# Mutating a minibinder against a Mucilaginibacter response regulator

Target sequence: MNLLIIDDEPIQHLIYDKMLDIYVPNASSHTMHSYDGANALEFLKRNSENAKALPDMIFLDINMASLSGFDFLERFKKLSQKLIKHIEIYVISSSIDPDDINRSKAYTFVKDYIIKPVTQIAIKNIFSNNGQFPNNMALLKHYGQ

Starting minibinder: MKFSEKELREIAIRILKKFDNPDNKEEARKEFAEIFKAVTKNRGYAPLIPLFESVADILFPPQ

A model of the two together, with the target as the first chain:
């Protein structure tokens, strides 16, 4: 399982890496980081037929300065029709506005809306026993075991 | 003295990196406790509170 984190706050990426390393074995070796929503969309488009390069899951901050998360979701909606595999998006935001929550959840590929601060419990719940990264020894050898 | 938001972000990064070394974990916790008090006492730092709460979750995980 590959994860793409899209957030323009550099510390948030470091926080994710620390939390993933504690609770989700090997998740950090399968994690990609983008600080710009437009760059992330271009990466997804460029790899639209490469299932191995594409994420299975996206953590998306909707409060980005350059491209809003809602602009990202709308562009992703069009792009997702061309992707070789399904990608689930978790929207992560400091907003508790019901309109933001409902608007985000209206997209079929948005799995959940998580309110900041991000906690280890929230991360663990996303990757519960039914949703954990696969414990594949070949993958471990590939990513620097 | 008063820290800028940029300085507070840099301090948080340094604390997280210090926490990676088992020998420095308690020092990192002490440094964090001091700076988090400052962040929570000054209303001008309110937008940083969720970021610092995530850092606290790493340094002081729930039992």

The target is a response regulator from Mucilaginibacter, or possibly one domain of it. The site combines a helical surface, carrying I11, L14, I15, K18 and M19, with nearby E9 and a stretch running from K116 to Q120.

The 63-residue binder meets it with two helices. On helix 1, R9 and D20 form salt bridges with the target's E9 and K18, with I13 and L16 packing between them. Helix 3 lays L51, V55 and I58 against the target's helical surface, while S54 and D57 hydrogen-bond to the target's V118 and Q120, respectively.

All structures and outcomes here are model predictions, not experimental results. Each mutant is built on and compared with the template, meaning the best design so far. Mutations always refer to the binder.

## I13→V

I13→V is predicted to leave the binder about as potent as the template. On helix 1, isoleucine packs against the target's I11. Valine, one carbon smaller, keeps that contact and also meets L14. Either branched hydrophobic side chain seems to serve, and the template keeps I13.

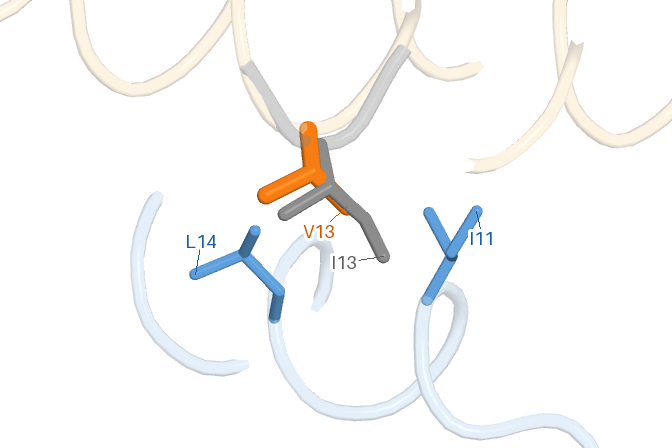
I13→V beside the target's I11 and L14, with the old side chain gray, the new one orange and target residues blue. Throughout, dashed lines are the polar contacts of just the one model drawn; the discussion ignores those that don't recur across predictions.

## V55→P

With V55→P, predicted binding worsens sharply. V55 sits in helix 3 against the target's I15, and the mutant cannot be placed on the target with confidence. Proline lacks the backbone NH that a helix uses for hydrogen bonding, so it may distort this part of the binding surface.

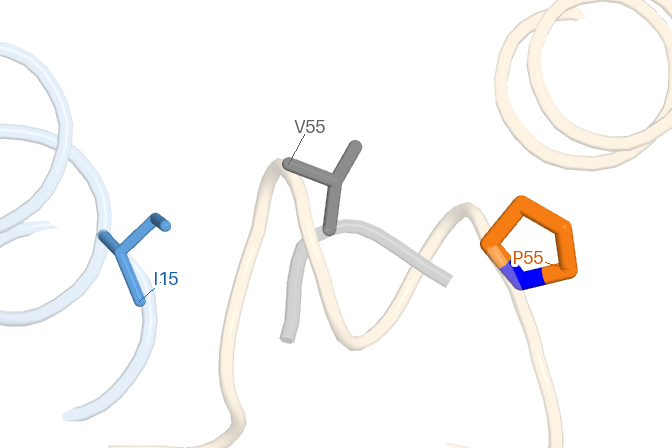
V55→P near the target's I15, overlaid on the template's pose.

## I58→K

In this model, I58→K appears to leave the binder much worse at binding. The isoleucine, late in helix 3, rests on the target's I15, K18 and M19. With lysine, no reliable complex emerges. A positive charge probably sits poorly among hydrophobic side chains and next to the target's own lysine.

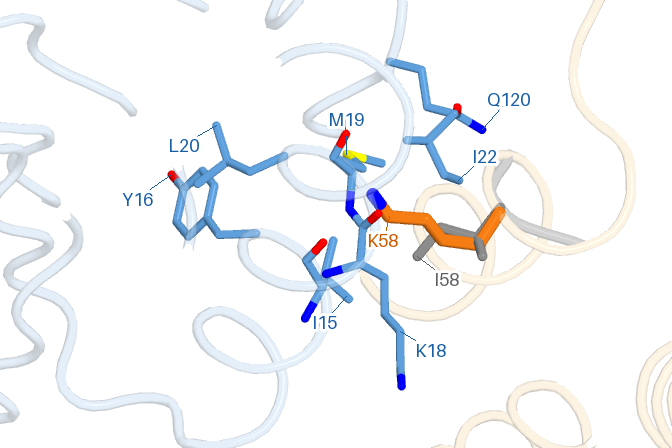
I58→K overlaid on the template's pose, near target residues including I15, K18, M19 and I22.

## A38→I, I58→F and P61→S

For the mutant carrying A38→I, I58→F and P61→S, the computed strength of binding grows, and it becomes the template.

F58 keeps the target's K18 and M19, gives up I15 and reaches I22. Position 38, in helix 2, has no consistent target contact before or after, and loop position 61 only brushes the target's Q120 either way.

Elsewhere, the backbones of L16 and P62 gain hydrogen bonds to the target's K18 and Y23, and D57 settles against P117. P50 and E53 lose their packing on P117, as L51 does on I15. A broad aromatic ring covering M19 and I22 is an appealing explanation, but the credit cannot be divided among the three mutations.

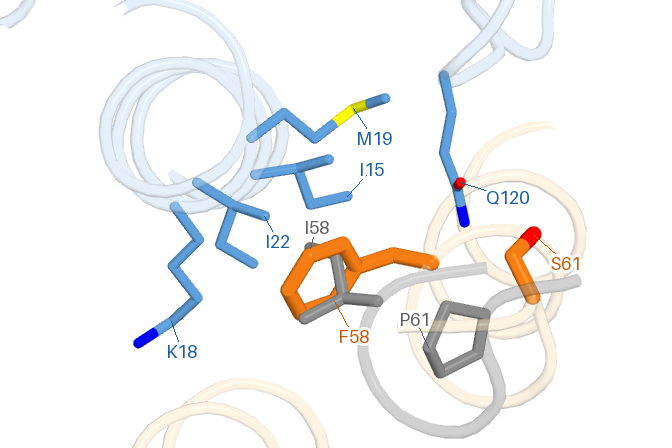
I58→F and P61→S with the target's I15, K18, M19, I22 and Q120.

## F58→G

F58→G may render the binder far less potent, according to the prediction. Glycine removes the ring that covers the target's K18, M19 and I22, and the binding mode becomes uncertain. The lost packing probably matters, as may glycine's tendency to loosen a helix.

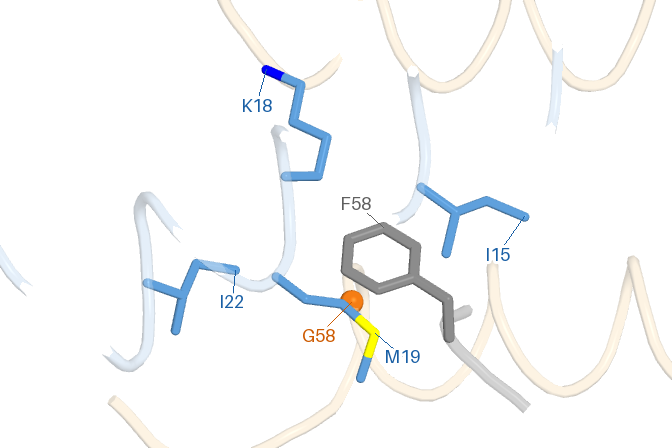
F58→G with the target's I15, K18, M19 and I22.

## L16→F, L51→A and F58→Y

When L16→F, L51→A and F58→Y come together, modelled binding worsens. F16 retains the target's L14 and K18 and adds I15, but loses the backbone hydrogen bond to K18. A51 still touches E9 and I11, and Y58 has the same partners as phenylalanine.

The binder's I13 gains packing on L14 and its S54 a hydrogen bond to Q12, while P62 loses its bond to Y23. The smaller surface of alanine or the added hydroxyl of tyrosine could be costly, but neither is tested alone.

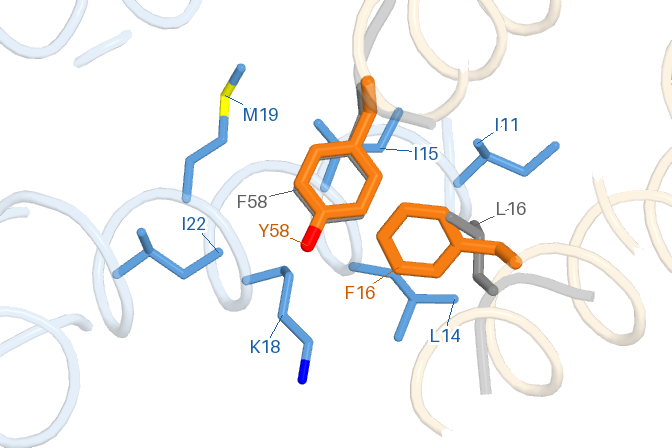
F58→Y and L16→F with the target's I11, L14, I15, K18, M19 and I22.

## K17→M, E53→Y and S54→G

In this model, K17→M, E53→Y and S54→G appear to leave the binder much worse at binding. On helix 1, M17 reaches the target's L14, where lysine had no lasting contact. On helix 3, Y53 only grazes P117, as glutamate did.

In this template, S54 lightly touches the target's Q12, I15, K116 and P117, and glycine keeps just I15 and P117. The binder's D57 shifts from P117 to T119. These modest changes do not explain so large a drop, though glycine may destabilize helix 3.

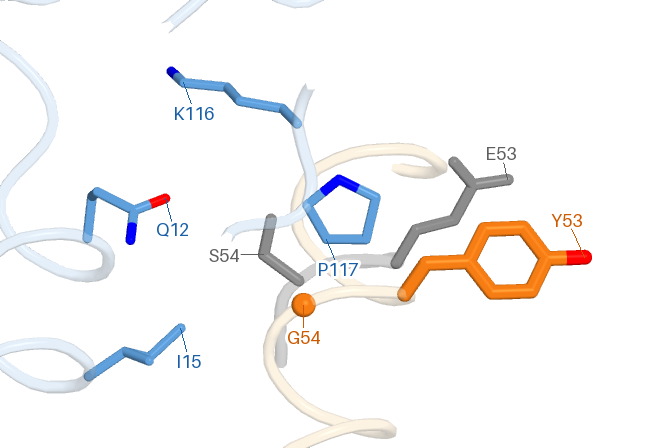
S54→G and E53→Y with the target's Q12, I15, K116 and P117.

## L51→F

For the L51→F mutant, predicted binding strength shrinks dramatically. Leucine packs from helix 3 onto the target's E9 and I11, whereas phenylalanine yields no trustworthy arrangement of the two proteins. Both are hydrophobic, which suggests that the rigid ring is too large or the wrong shape for this spot.

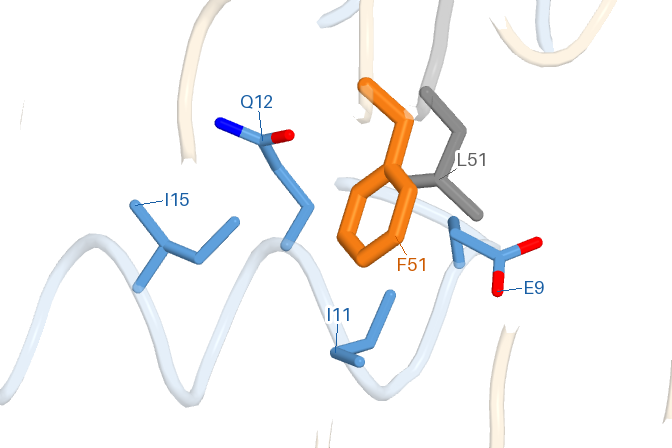
L51→F with the target's E9, I11, Q12 and I15.

## L16→Q, F58→E and S61→Y

Combining L16→Q, F58→E and S61→Y is expected to make the binder far less potent. The model cannot settle on a complex. In the template, L16 covers the target's L14 and K18, F58 covers K18, M19 and I22, and S61 just skims Q120. Making two hydrophobic contacts polar at once is a likely cause, although the individual effects are unknown.

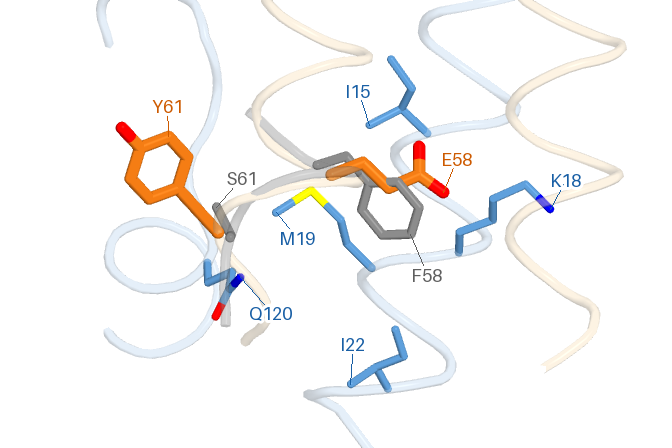
F58→E and S61→Y overlaid on the template's pose, with the target's I15, K18, M19, I22 and Q120.

## D20→Y, E53→R and F58→L

With D20→Y, E53→R and F58→L, computed binding worsens greatly, and no dependable pose remains. Tyrosine cannot form D20's salt bridge to the target's K18. Arginine reverses the charge at the edge of the site, near P117, and leucine offers less surface to M19 and I22 than phenylalanine. Any of these could contribute, so this mutant does not rule out leucine at 58.

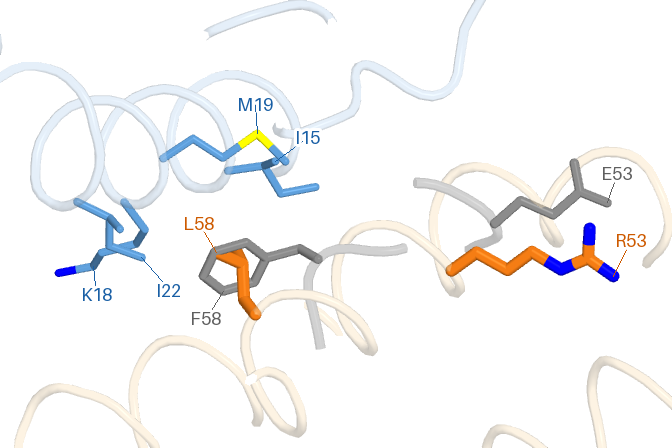
F58→L and E53→R, drawn with the target's I15, K18, M19 and I22.

## E53→I

In this model, E53→I appears to leave the binder worse at binding. Isoleucine packs against the target's P117, which glutamate hardly touches. The binder's L51 also picks up Q12, and S54 packs on I15 and hydrogen-bonds to the backbone of V118.

In exchange, D57 loses P117 and P62 loses its hydrogen bond to Y23. Helix 3 may be reseating at the expense of its far end. New contacts need not add up to a better interface.

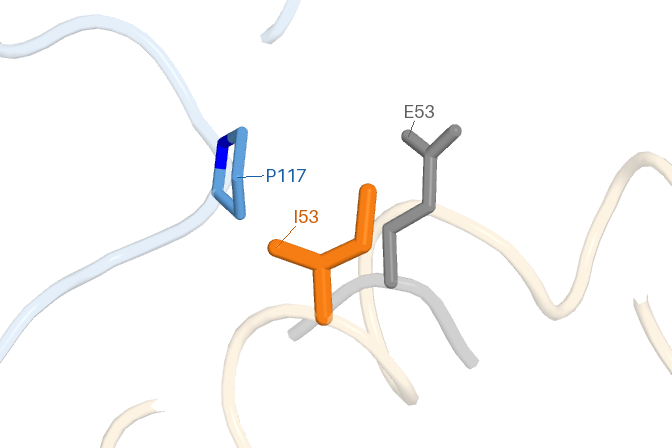
E53→I beside the target's P117.

## I13→Y, L51→G and Q63→F

For the mutant with I13→Y, L51→G and Q63→F, the expected strength of binding falls steeply. Its position on the target is unresolved. I13 and L51 both normally pack on the target's I11, so enlarging one while stripping the other could spoil that shared contact. Q63, at the binder's tip, only brushes I22 and Y23 in the template, and the effect of replacing it cannot be separated out.

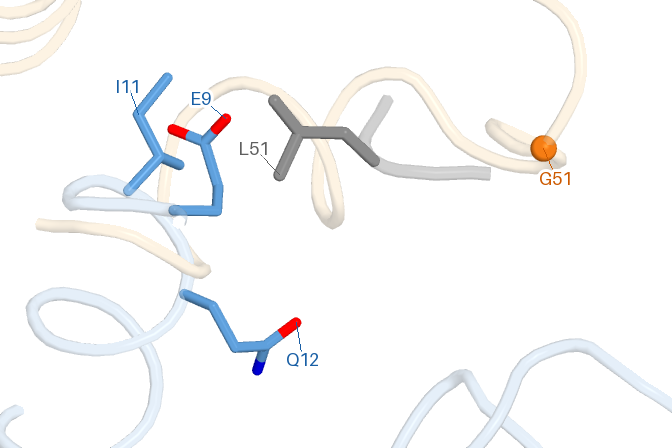
L51→G overlaid on the template's pose, with the target's E9, I11 and Q12.

## I13→W, S54→W and F58→V

Together, I13→W, S54→W and F58→V may render the binder far less potent, and the model finds no convincing complex. One tryptophan replaces the compact isoleucine on the target's I11, and the other replaces a small serine close to Q12, I15 and P117. Valine shortens the side chain facing M19 and I22. Crowding, lost packing or both could be responsible.

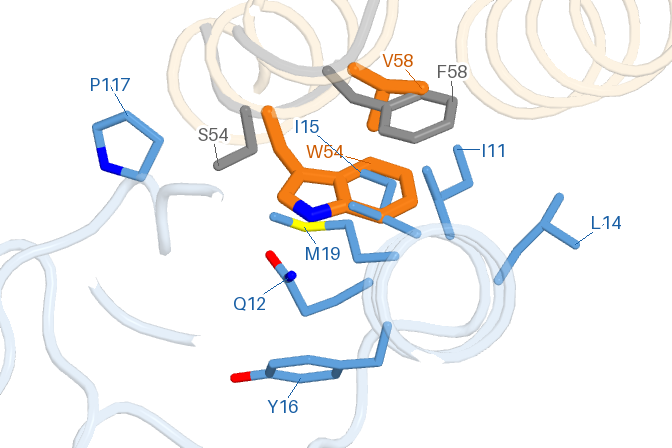
S54→W and F58→V overlaid on the template's pose, with target residues including Q12, I15, M19 and P117.

## D20→E

D20→E keeps the charge, and predicted binding worsens. The salt bridge from helix 1 to the target's K18 survives, and the binder's V55 and D57 gain packing on I15 and T119. However, L16 loses its backbone hydrogen bond to K18. The longer glutamate may hold that lysine in a less useful position.

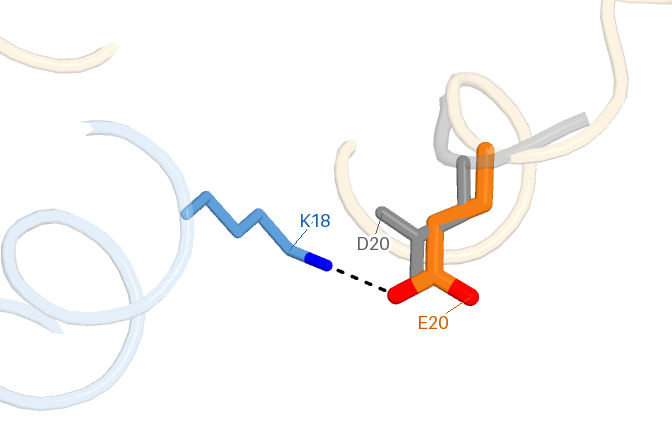
D20→E beside the target's K18.

## L51→Q

In this model, L51→Q appears to leave the binder much worse at binding. Glutamine still touches the target's E9 but loses I11. Farther along, D57 comes off P117, and P62 no longer bonds to Y23. Glutamine is close to leucine in size, so polarity is the likely problem. Together with L51→F, this suggests that the position needs both hydrophobic character and a suitable shape.

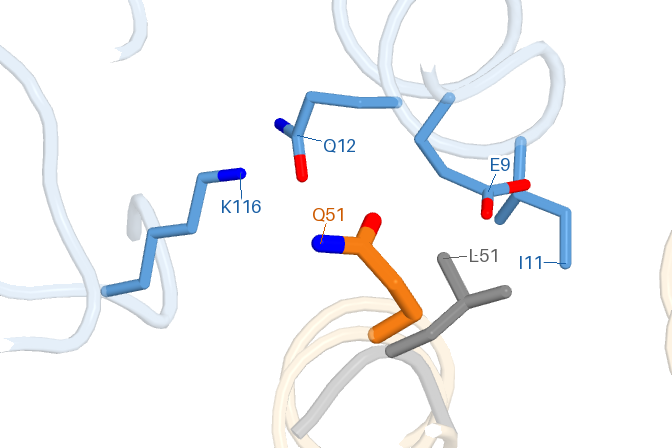
L51→Q with the target's E9, I11, Q12 and K116.

## R9→V

For the R9→V mutant, modelled binding strength shrinks severely, and the complex can no longer be predicted with confidence. Arginine does two jobs from helix 1: its charged tip pairs with the target's E9, and its long stem lies against I11. Valine has neither the charge nor the reach, which plausibly explains the loss.

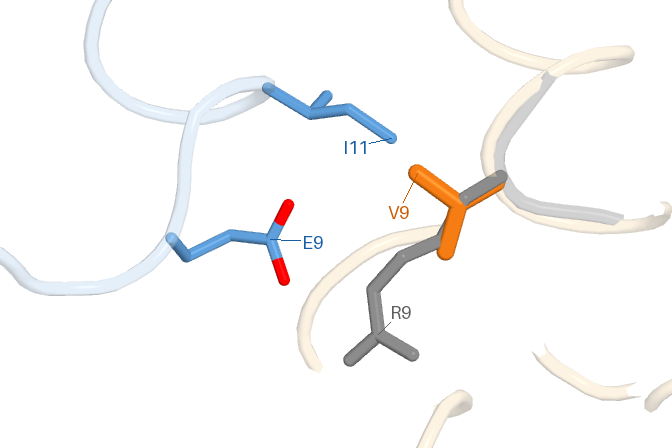
R9→V overlaid on the template's pose, with the target's E9 and I11.

## D57→E

D57→E is predicted to make the binder more potent, and this mutant becomes the template. Aspartate on helix 3 packs against the target's P117, while glutamate contacts both P117 and T119. The extra methylene probably lets it span more of that loop. The same substitution was unfavorable at position 20, so the value of added length depends on the surroundings.

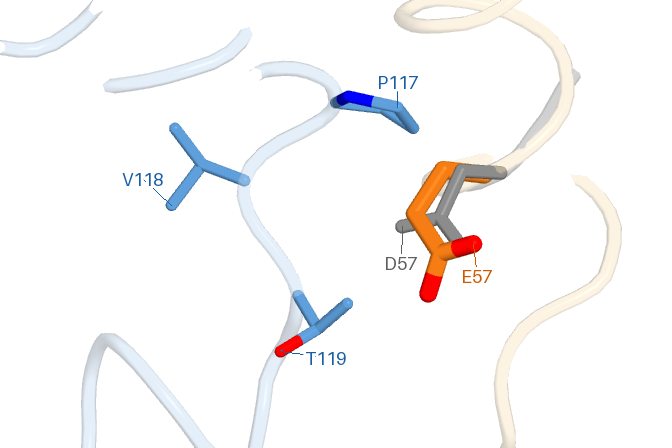
D57→E with the target's P117, V118 and T119.

## What this target wants from a binder

The best design carries A38→I, D57→E, I58→F and P61→S. It is predicted to bind far better than the starting design, with a confidently modelled interface.

Final minibinder: MKFSEKELREIAIRILKKFDNPDNKEEARKEFAEIFKIVTKNRGYAPLIPLFESVAEFLFSPQ

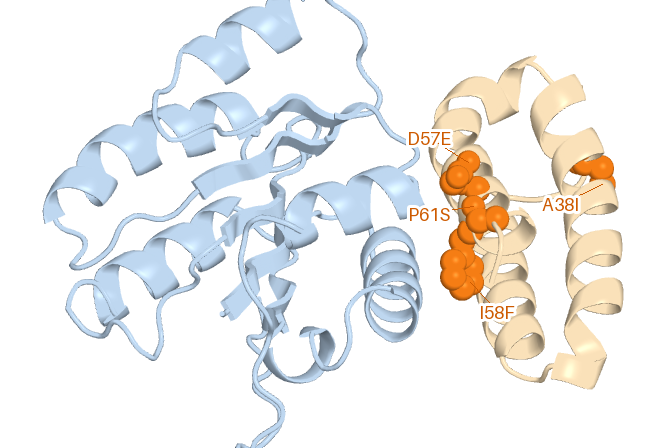
The final complex, with the target pale blue, the binder pale orange and side chains that differ from the start as orange spheres.

On helix 1, the predictions favor hydrophobic packing flanked by complementary charges. Arginine at 9 pairs with the target's E9, and aspartate at 20 suits K18 better than glutamate does. Between them, isoleucine or valine at 13 meets I11. Leucine at 16 covers L14 and K18, though its replacements are only tested in combination.

On helix 3, they favor leucine at 51 against the target's E9 and I11, glutamate at 57 along P117 and T119, and a large hydrophobic side chain at 58. Phenylalanine fills that role over K18, M19 and I22 in the best design, although its advantage over isoleucine is never isolated. Beyond the helix, the backbone of P62 hydrogen-bonds to the target's Y23.

The predictions argue against valine at 9, phenylalanine or glutamine at 51, proline at 55, and lysine or glycine at 58. They also disfavor isoleucine at 53, even though it adds packing. Overall, they favor side chains whose length, shape and polarity fit the surface opposite them while preserving the contacts nearby.